# Design review: a nanobody against ribosome-binding factor A

Target, bacterial ribosome-binding factor A: MDKIKNRRILQLNELIKRDLGEIFKKELGLKREILLTITNVEISKDLLEAKVLVSIFPFKETQQILEKIEKIKRRIEGLLNKKISLRVFLKLKFLIDETEEKADQIEKTLRDLSKLPT

Starting nanobody, numbered sequentially along the chain: EVQLVESGGGVVQPGGSLRLSCAASGFTFSRHSMYWYRQAAGIERELIASISSSGRTVYVKSVKGRFTISRDNSENTMYLQMNSLRAEDTGLYYCAKYTFYREITSPNPTSYKVYWGQGTLVTVSS

Folding the sequences together gives this model.
Amino acid sequence: MDKIKNRRILQLNELIKRDLGEIFKKELGLKREILLTITNVEISKDLLEAKVLVSIFPFKETQQILEKIEKIKRRIEGLLNKKISLRVFLKLKFLIDETEEKADQIEKTLRDLSKLPT
Amino acid sequence: EVQLVESGGGVVQPGGSLRLSCAASGFTFSRHSMYWYRQAAGIERELIASISSSGRTVYVKSVKGRFTISRDNSENTMYLQMNSLRAEDTGLYYCAKYTFYREITSPNPTSYKVYWGQGTLVTVSS
Repeated sequence: MDKIKNRRILQLNELIKRDLGEIFKKELGLKREILLTITNVEISKDLLEAKVLVSIFPFKETQQILEKIEKIKRRIEGLLNKKISLRVFLKLKFLIDETEEKADQIEKTLRDLSKLPT
Repeated sequence: EVQLVESGGGVVQPGGSLRLSCAASGFTFSRHSMYWYRQAAGIERELIASISSSGRTVYVKSVKGRFTISRDNSENTMYLQMNSLRAEDTGLYYCAKYTFYREITSPNPTSYKVYWGQGTLVTVSS
């Protein structure tokens, strides 16, 4: 237990990313043409919450798939917490990663020599 | 955790060359556009070059033709080859990455976050 607390947050993020990927494959029953990718996991320092960024292709399927995830969120959390064996229950917050969808818009803006916010 | 680490800065005479590196970790590097910024003393950071996940490049006018941005996805590293350096190129050089995201439940405006490295100093002395 103490060794898990001393591990780098990056190792735990990667473990959660892998385990959630497996849970999603088992629990969501997605059609073959739908690709769900967990693009990032960020655990809070107190280990109580993790932000999980999700990208879905085709992009038009995003809302429907995320509604499915929200319906079974407690079940997903329960399955994950059995796998990771933390002392505290880790809650999940799902976010939509739009980075790839927005990439062309960002590049157009930057070509105009505009200064960006820091 | 996203980490960006710049290196390769130094002191060079006008007309000289330097190659900067940005080592990236904590995200899927090959799927993300990457950016070079610079900051001269007393002014705000400015974007100078970008490279998309597919390798497409964009440069601001002041560096176009002199600087070349590139990436090696197998090494999770971005580069900036700087040739024909001038005194006005002096500054702290940063690599950057953007992430765009929104909450599931809302037609919310898209949020974004910019990740920065610590910077590497380039001095063109004359």

All structures and shifts in binding described here are computed predictions, and none has been checked by experiment.

## S33R+T99N

In the starting nanobody, the first parent, Ser33 of CDR1 grazes target Glu107, and Thr99 of CDR3 lightly touches target Leu53, Asp97 and Thr99. The mutant is predicted to bind worse and is dropped. It has no reliable placement on the target, so its contacts are unknown. Arginine may be too bulky here, although either change could be responsible.

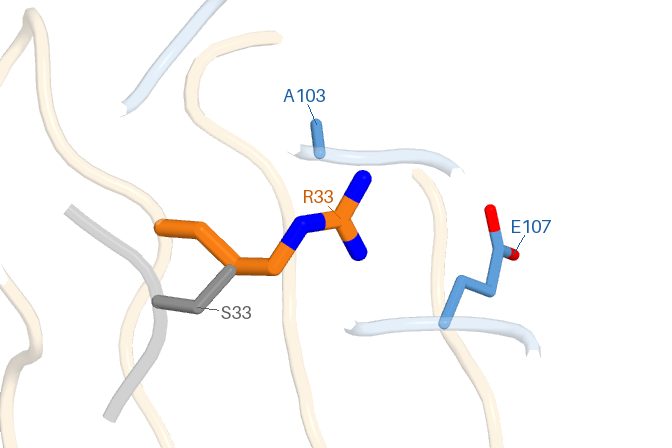
S33R near target Ala103 and Glu107, with the old side chain gray, the new one orange and target residues blue. Throughout, dashed lines are the polar contacts of just the one model drawn; a bond that most other predictions lack is treated as absent in the text.

## H32D+F100N

Binder His32 only brushes target Thr99. Phe100, in CDR3, lies against target Glu98 and Ile106 and forms backbone hydrogen bonds with Glu98 and Thr99. The modelled interaction gets weaker, so the parent stays. The mutant's bound structure is uncertain, but a small polar asparagine is probably a poor substitute for a ring that covers isoleucine.

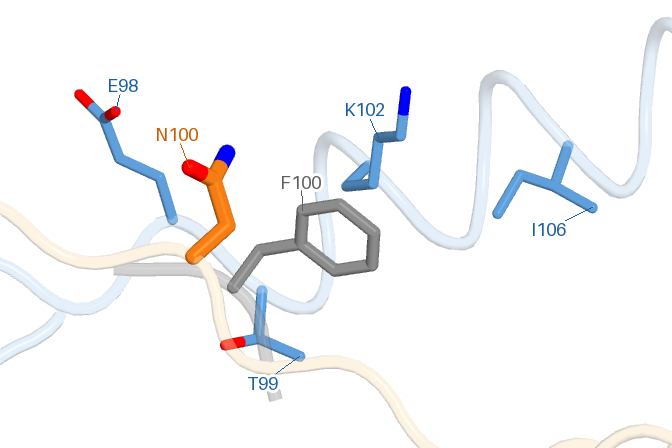
F100N with target Glu98, Thr99, Lys102 and Ile106.

## V58I+Y98N

Val58 of CDR2 rests against target Arg111, while Tyr98 of CDR3 has marginal contact with target Thr99 and Leu116. This pair is predicted to bind worse and is not kept. No dependable complex emerges, and the old contacts explain little. The tyrosine ring might help support the base of CDR3.

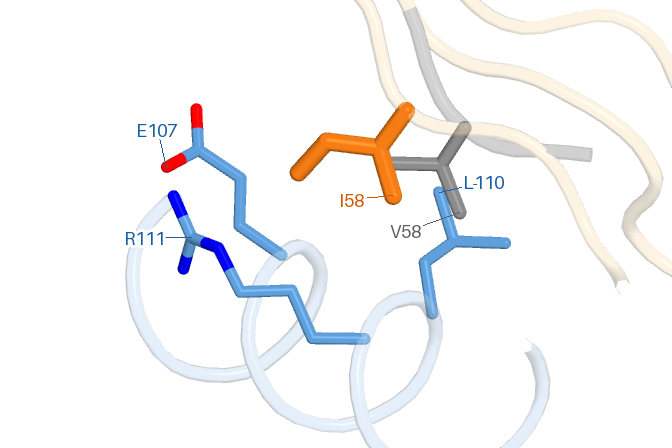
V58I with target Glu107, Leu110 and Arg111.

## V58W+F100N

Tryptophan replaces binder Val58 beside target Arg111, and asparagine replaces binder Phe100 against target Glu98 and Ile106. The parent stays, as the modelled interaction weakens. The new side chains cannot be placed with confidence. Both mutants carrying F100N fare worse, which suggests that the ring matters, though neither tests it alone.

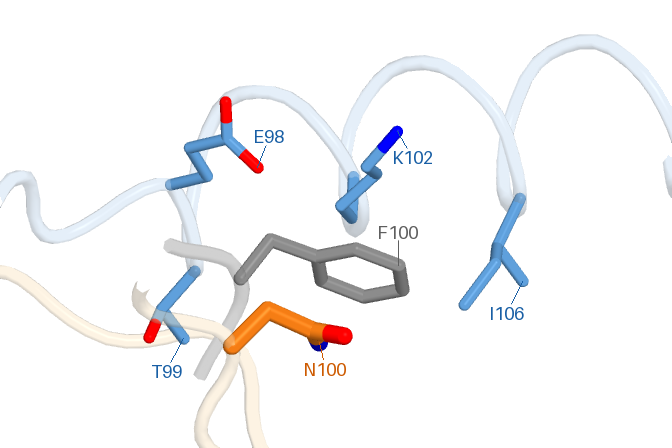
F100N among target Glu98, Thr99, Lys102 and Ile106.

## V58I+Y112A

Binder Val58, next to target Arg111, grows by one carbon, while CDR3 Tyr112 loses the ring that meets target Pro117. Predicted binding is about the same, and the parent is retained.

Ile58 still meets Arg111, and Ala112 has no lasting target contact. Binder Leu47 and Phe100 pick up target Ser114 and Leu110, respectively. The Pro117 contact seems dispensable, or its loss is offset. Since V58I is tolerated here, Y98N is the likelier cause of the setback with V58I+Y98N.

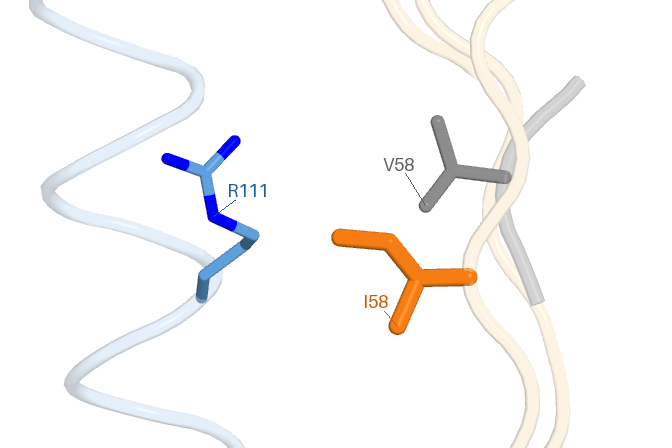
V58I beside target Arg111.

## R102V+E103Y

These CDR3 residues run along a target strand. Binder Arg102 pairs its backbone with target Ile96 and forms a salt bridge to Glu98, while binder Glu103 touches target Leu95 and bridges to Lys93. The mutant is predicted to bind far worse and is discarded. Its binding mode is unresolved, but neither replacement is charged, so losing both salt bridges is a plausible cause.

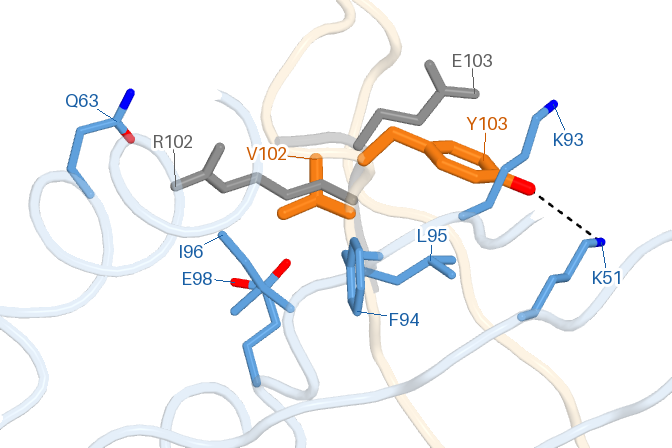
R102V+E103Y with target residues including Lys93, Leu95, Ile96 and Glu98.

## R31N+R102H

Both binder arginines form salt bridges, Arg31 of CDR1 with target Glu100 and Arg102 with target Glu98. Replacing them makes the modelled interaction much weaker, and the parent stands. There is no trustworthy complex to inspect. Asparagine and a mostly neutral histidine are shorter than arginine and probably complement this acidic stretch poorly.

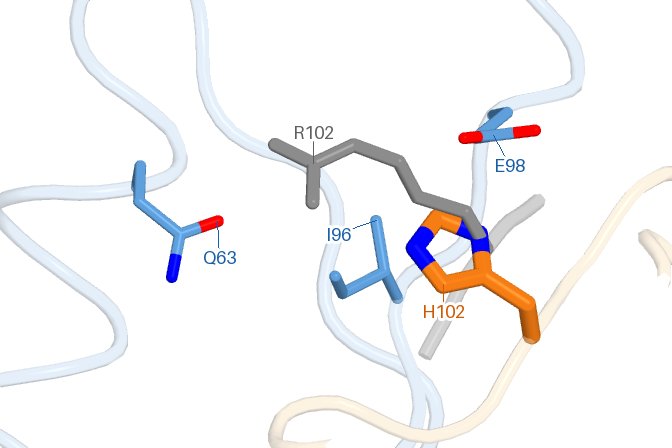
R102H with target Gln63, Ile96 and Glu98.

## R102Y+I104W

Aromatic residues replace binder Arg102, which lies over target Ile96 and Glu98, and binder Ile104, which nestles among target Leu66, Glu70, Phe94 and Ile96. Predicted binding is far worse, so neither is kept. The mutant settles into no clear position. Tyrosine cannot supply arginine's charge, and tryptophan may fit badly between the target's helix and strand.

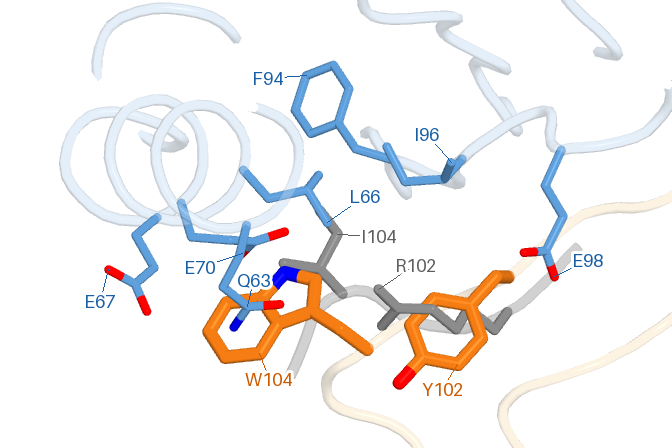
R102Y+I104W with target residues including Leu66, Glu70, Phe94, Ile96 and Glu98.

## R102I+Y112I

Isoleucine takes the place of both binder Arg102, the partner of target Glu98, and binder Tyr112, the neighbor of target Pro117. The modelled interaction gets far weaker, leaving the parent in place. New contacts cannot be assigned. Because an earlier mutant tolerates losing the Tyr112 ring, suspicion falls mainly on R102I.

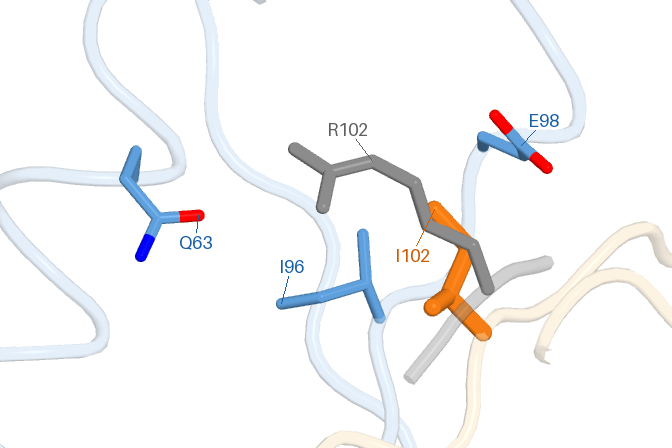
R102I with target Gln63, Ile96 and Glu98.

## R56K+F100R

Arg56 of CDR2 forms a salt bridge with target Glu107 but also sits near the like charge of target Arg111. Binder Phe100 covers target Glu98 and Ile106. This mutant is predicted to bind worse and is set aside. Its geometry is uncertain. Lysine preserves the charge at 56, whereas arginine at 100 puts a charge where a nonpolar ring seems better suited.

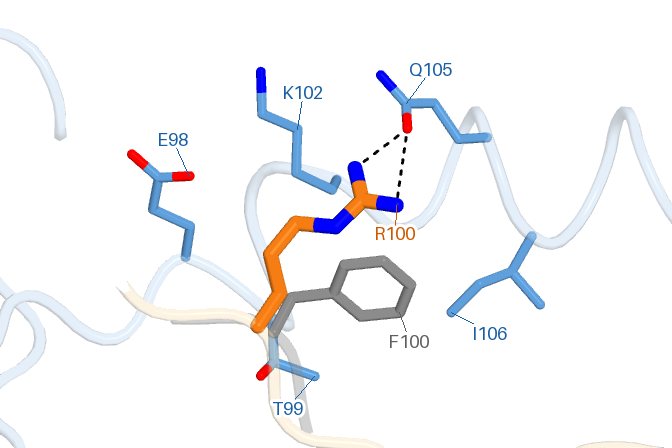
F100R with target Glu98, Thr99, Lys102, Gln105 and Ile106.

## S52G+S111T

Ser52 of CDR2 just reaches target Glu107, and Ser111 of CDR3 has no persistent partner on the target. The modelled interaction is essentially unchanged, and the parent stays. Gly52 remains at the fringe of Glu107, and Thr111 makes no stable contact either, consistent with both positions contributing little directly.

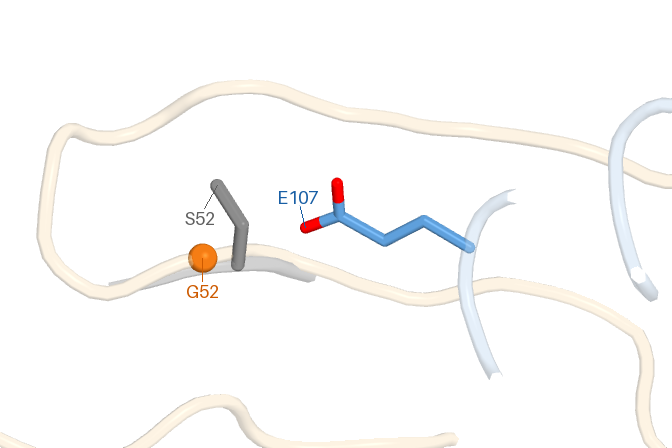
S52G beside target Glu107.

## Y101F+I104P

In CDR3, Tyr101 leans on target Leu95, and Ile104 contacts target Leu66, Glu70, Phe94 and Ile96. The mutant is predicted to bind about as well as the parent and is not adopted.

Phe101 reaches target Leu53 as well as Leu95, while Pro104 keeps only Leu66 and Ile96. A gain may balance a loss, or both changes may be harmless. The tyrosine hydroxyl does not appear essential.

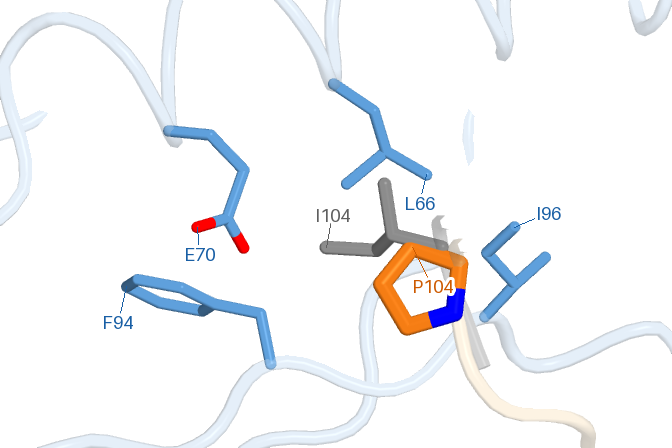
I104P with target Leu66, Glu70, Phe94 and Ile96.

## V58D+R102W

Binder Val58 becomes an acid next to target Arg111, and binder Arg102 becomes tryptophan over target Ile96 and Glu98. The modelled interaction is much weaker, and the mutant is dropped. Without a credible complex, there is no evidence that Asp58 pairs with Arg111. Every replacement of Arg102 accompanies a large predicted loss, which implicates the arginine, although a second change is always present.

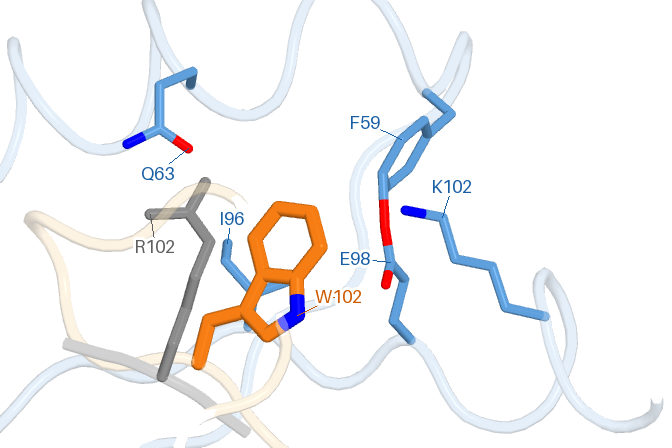
R102W with target Phe59, Gln63, Ile96, Glu98 and Lys102.

## I104V+Y112E

Binder Ile104 is shortened by one carbon amid target Leu66, Glu70, Phe94 and Ile96, and glutamate replaces binder Tyr112 at target Pro117. The mutant is predicted to bind better and becomes the parent.

Val104 contacts target Leu66, Glu67, Glu70 and Ile96, and its backbone hydrogen-bonds to Gln63. Glu112 has no consistent target contact, but framework Lys61 now meets target Thr118. The smaller valine may let CDR3 settle closer to the helix, though the two changes cannot be separated.

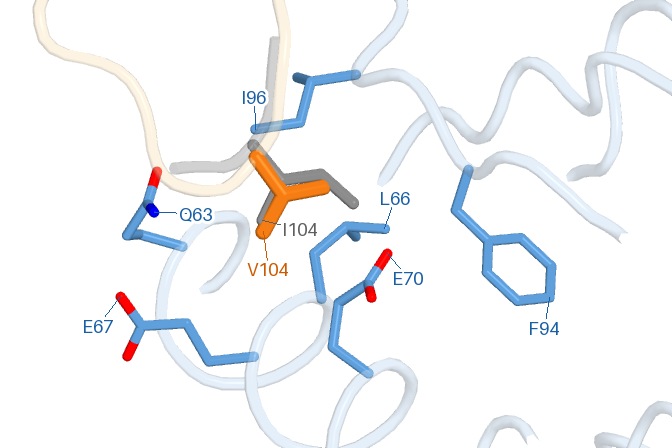
I104V with target Gln63, Leu66, Glu67, Glu70, Phe94 and Ile96.

## H32N+S33A

In the new parent, CDR1 residues His32 and Ser33 skim target Thr99 and Ala103, respectively. The modelled interaction gets stronger, and both changes are carried forward. Asn32 and Ala33 make the same faint contacts, which leaves the gain unexplained. An effect on the shape of CDR1 is possible.

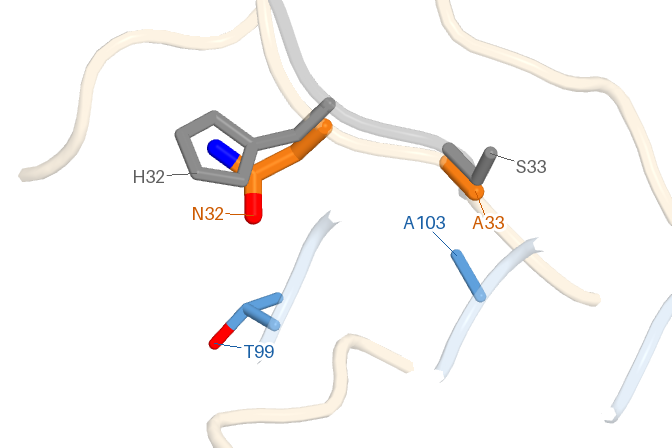
H32N+S33A with target Thr99 and Ala103.

## R56H+V104Y

Binder Arg56 now forms salt bridges with both target Asp104 and Glu107, still close to Arg111. Binder Val104 touches target Leu66, Glu67 and Glu70 on the helix and Phe94 and Ile96 on the strand. Predicted binding worsens, so the parent is kept.

His56 only grazes Glu107 and Arg111. Tyr104 keeps the backbone bond to target Gln63 and the helix contacts but loses those with the strand. The missing salt bridges, the lost nonpolar contacts or both could account for the decline.

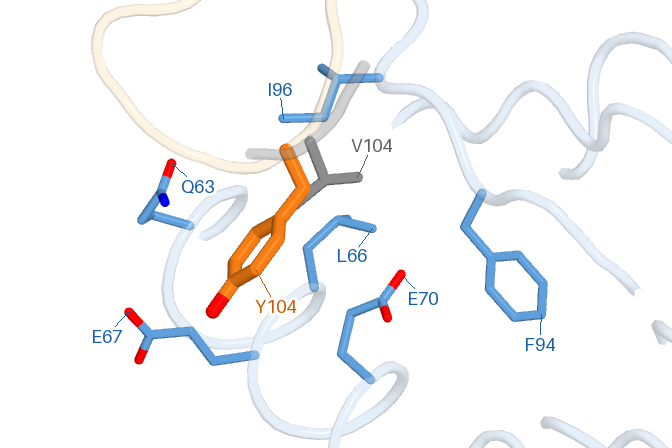
V104Y with target Gln63, Leu66, Glu67, Glu70, Phe94 and Ile96.

## V58A+S111T

Binder Val58 lies against target Glu107, Leu110 and Arg111 in this parent, while binder Ser111 still lacks a regular partner. The pair strengthens the modelled interaction and gives a new parent.

Ala58 touches only Leu110, and Thr111 remains without a stable contact. The backbone of binder Thr57 gains a hydrogen bond to target Arg111. Meanwhile, binder Arg31 loses its salt bridge to target Glu100, and binder Glu103 fits less snugly against target Lys93. Alanine may allow CDR2 to approach the helix more closely. The neutral result of S52G+S111T points toward V58A as the cause, but that comparison involves another parent and another change.

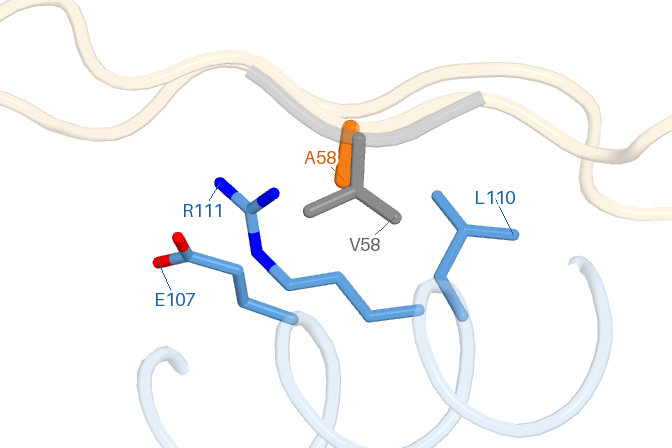
V58A with target Glu107, Leu110 and Arg111.

## R31H+Y35I

In CDR1, Arg31 now only brushes target Thr37, and Tyr35 rests on target Ile106. This mutant is predicted to bind far worse and is discarded.

His31 makes fuller contact with Thr37, but Ile35 scarcely reaches Ile106, and the bond between binder Thr57 and target Arg111 disappears. A new hydrogen bond from binder Ser53 to target Glu100 and renewed packing of binder Glu103 against target Lys93 do not compensate. Losing the tyrosine's reach may unseat the nanobody from the helix, though R31H could contribute.

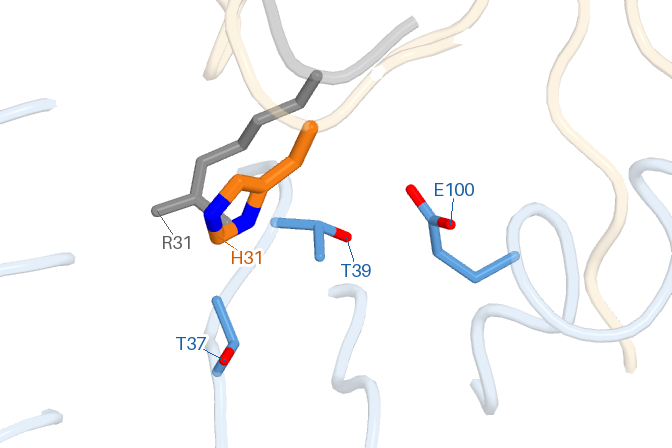
R31H with target Thr37, Thr39 and Glu100.

## The final design: H32N+S33A+V58A+I104V+S111T+Y112E

The best design is the parent produced by V58A+S111T. It is predicted to bind far better than the starting nanobody, and its interface is modelled with confidence.

Final sequence: EVQLVESGGGVVQPGGSLRLSCAASGFTFSRNAMYWYRQAAGIERELIASISSSGRTAYVKSVKGRFTISRDNSENTMYLQMNSLRAEDTGLYYCAKYTFYREVTSPNPTTEKVYWGQGTLVTVSS

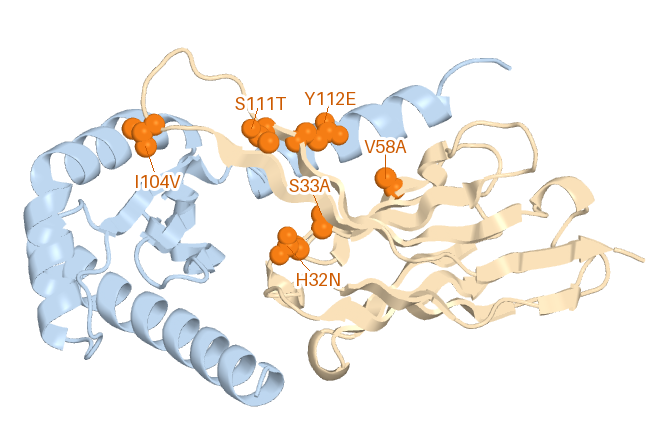
The final complex, with the target pale blue, the binder pale orange and side chains that differ from the start as orange spheres.

## What this target wants from a binder

The predictions favor a CDR3 whose backbone pairs with target Ile96, Glu98 and Thr99. Along it, binder Phe100 covers target Ile106, an aromatic residue at 101 meets target Leu53 and Leu95, and binder Arg102 and Glu103 form salt bridges with target Glu98 and Lys93. The case for keeping Arg102 is the strongest. At binder position 104, a compact nonpolar side chain such as valine suits the space between target Leu66 and Ile96.

Along the target helix bearing Ile106 and Leu110, the models favor keeping binder Tyr35, Leu47 and Tyr98 for packing, with Arg56 facing target Asp104 and Glu107. Alanine at binder positions 33 and 58 and asparagine at 32 accompany predicted gains, and position 112 does not need a ring.

The predictions argue against replacing binder Arg102, putting polar or charged residues at 100, placing large aromatics at 104, or removing the rings at 35 and 98. Every mutant carries two changes, so these preferences for single positions remain inferences.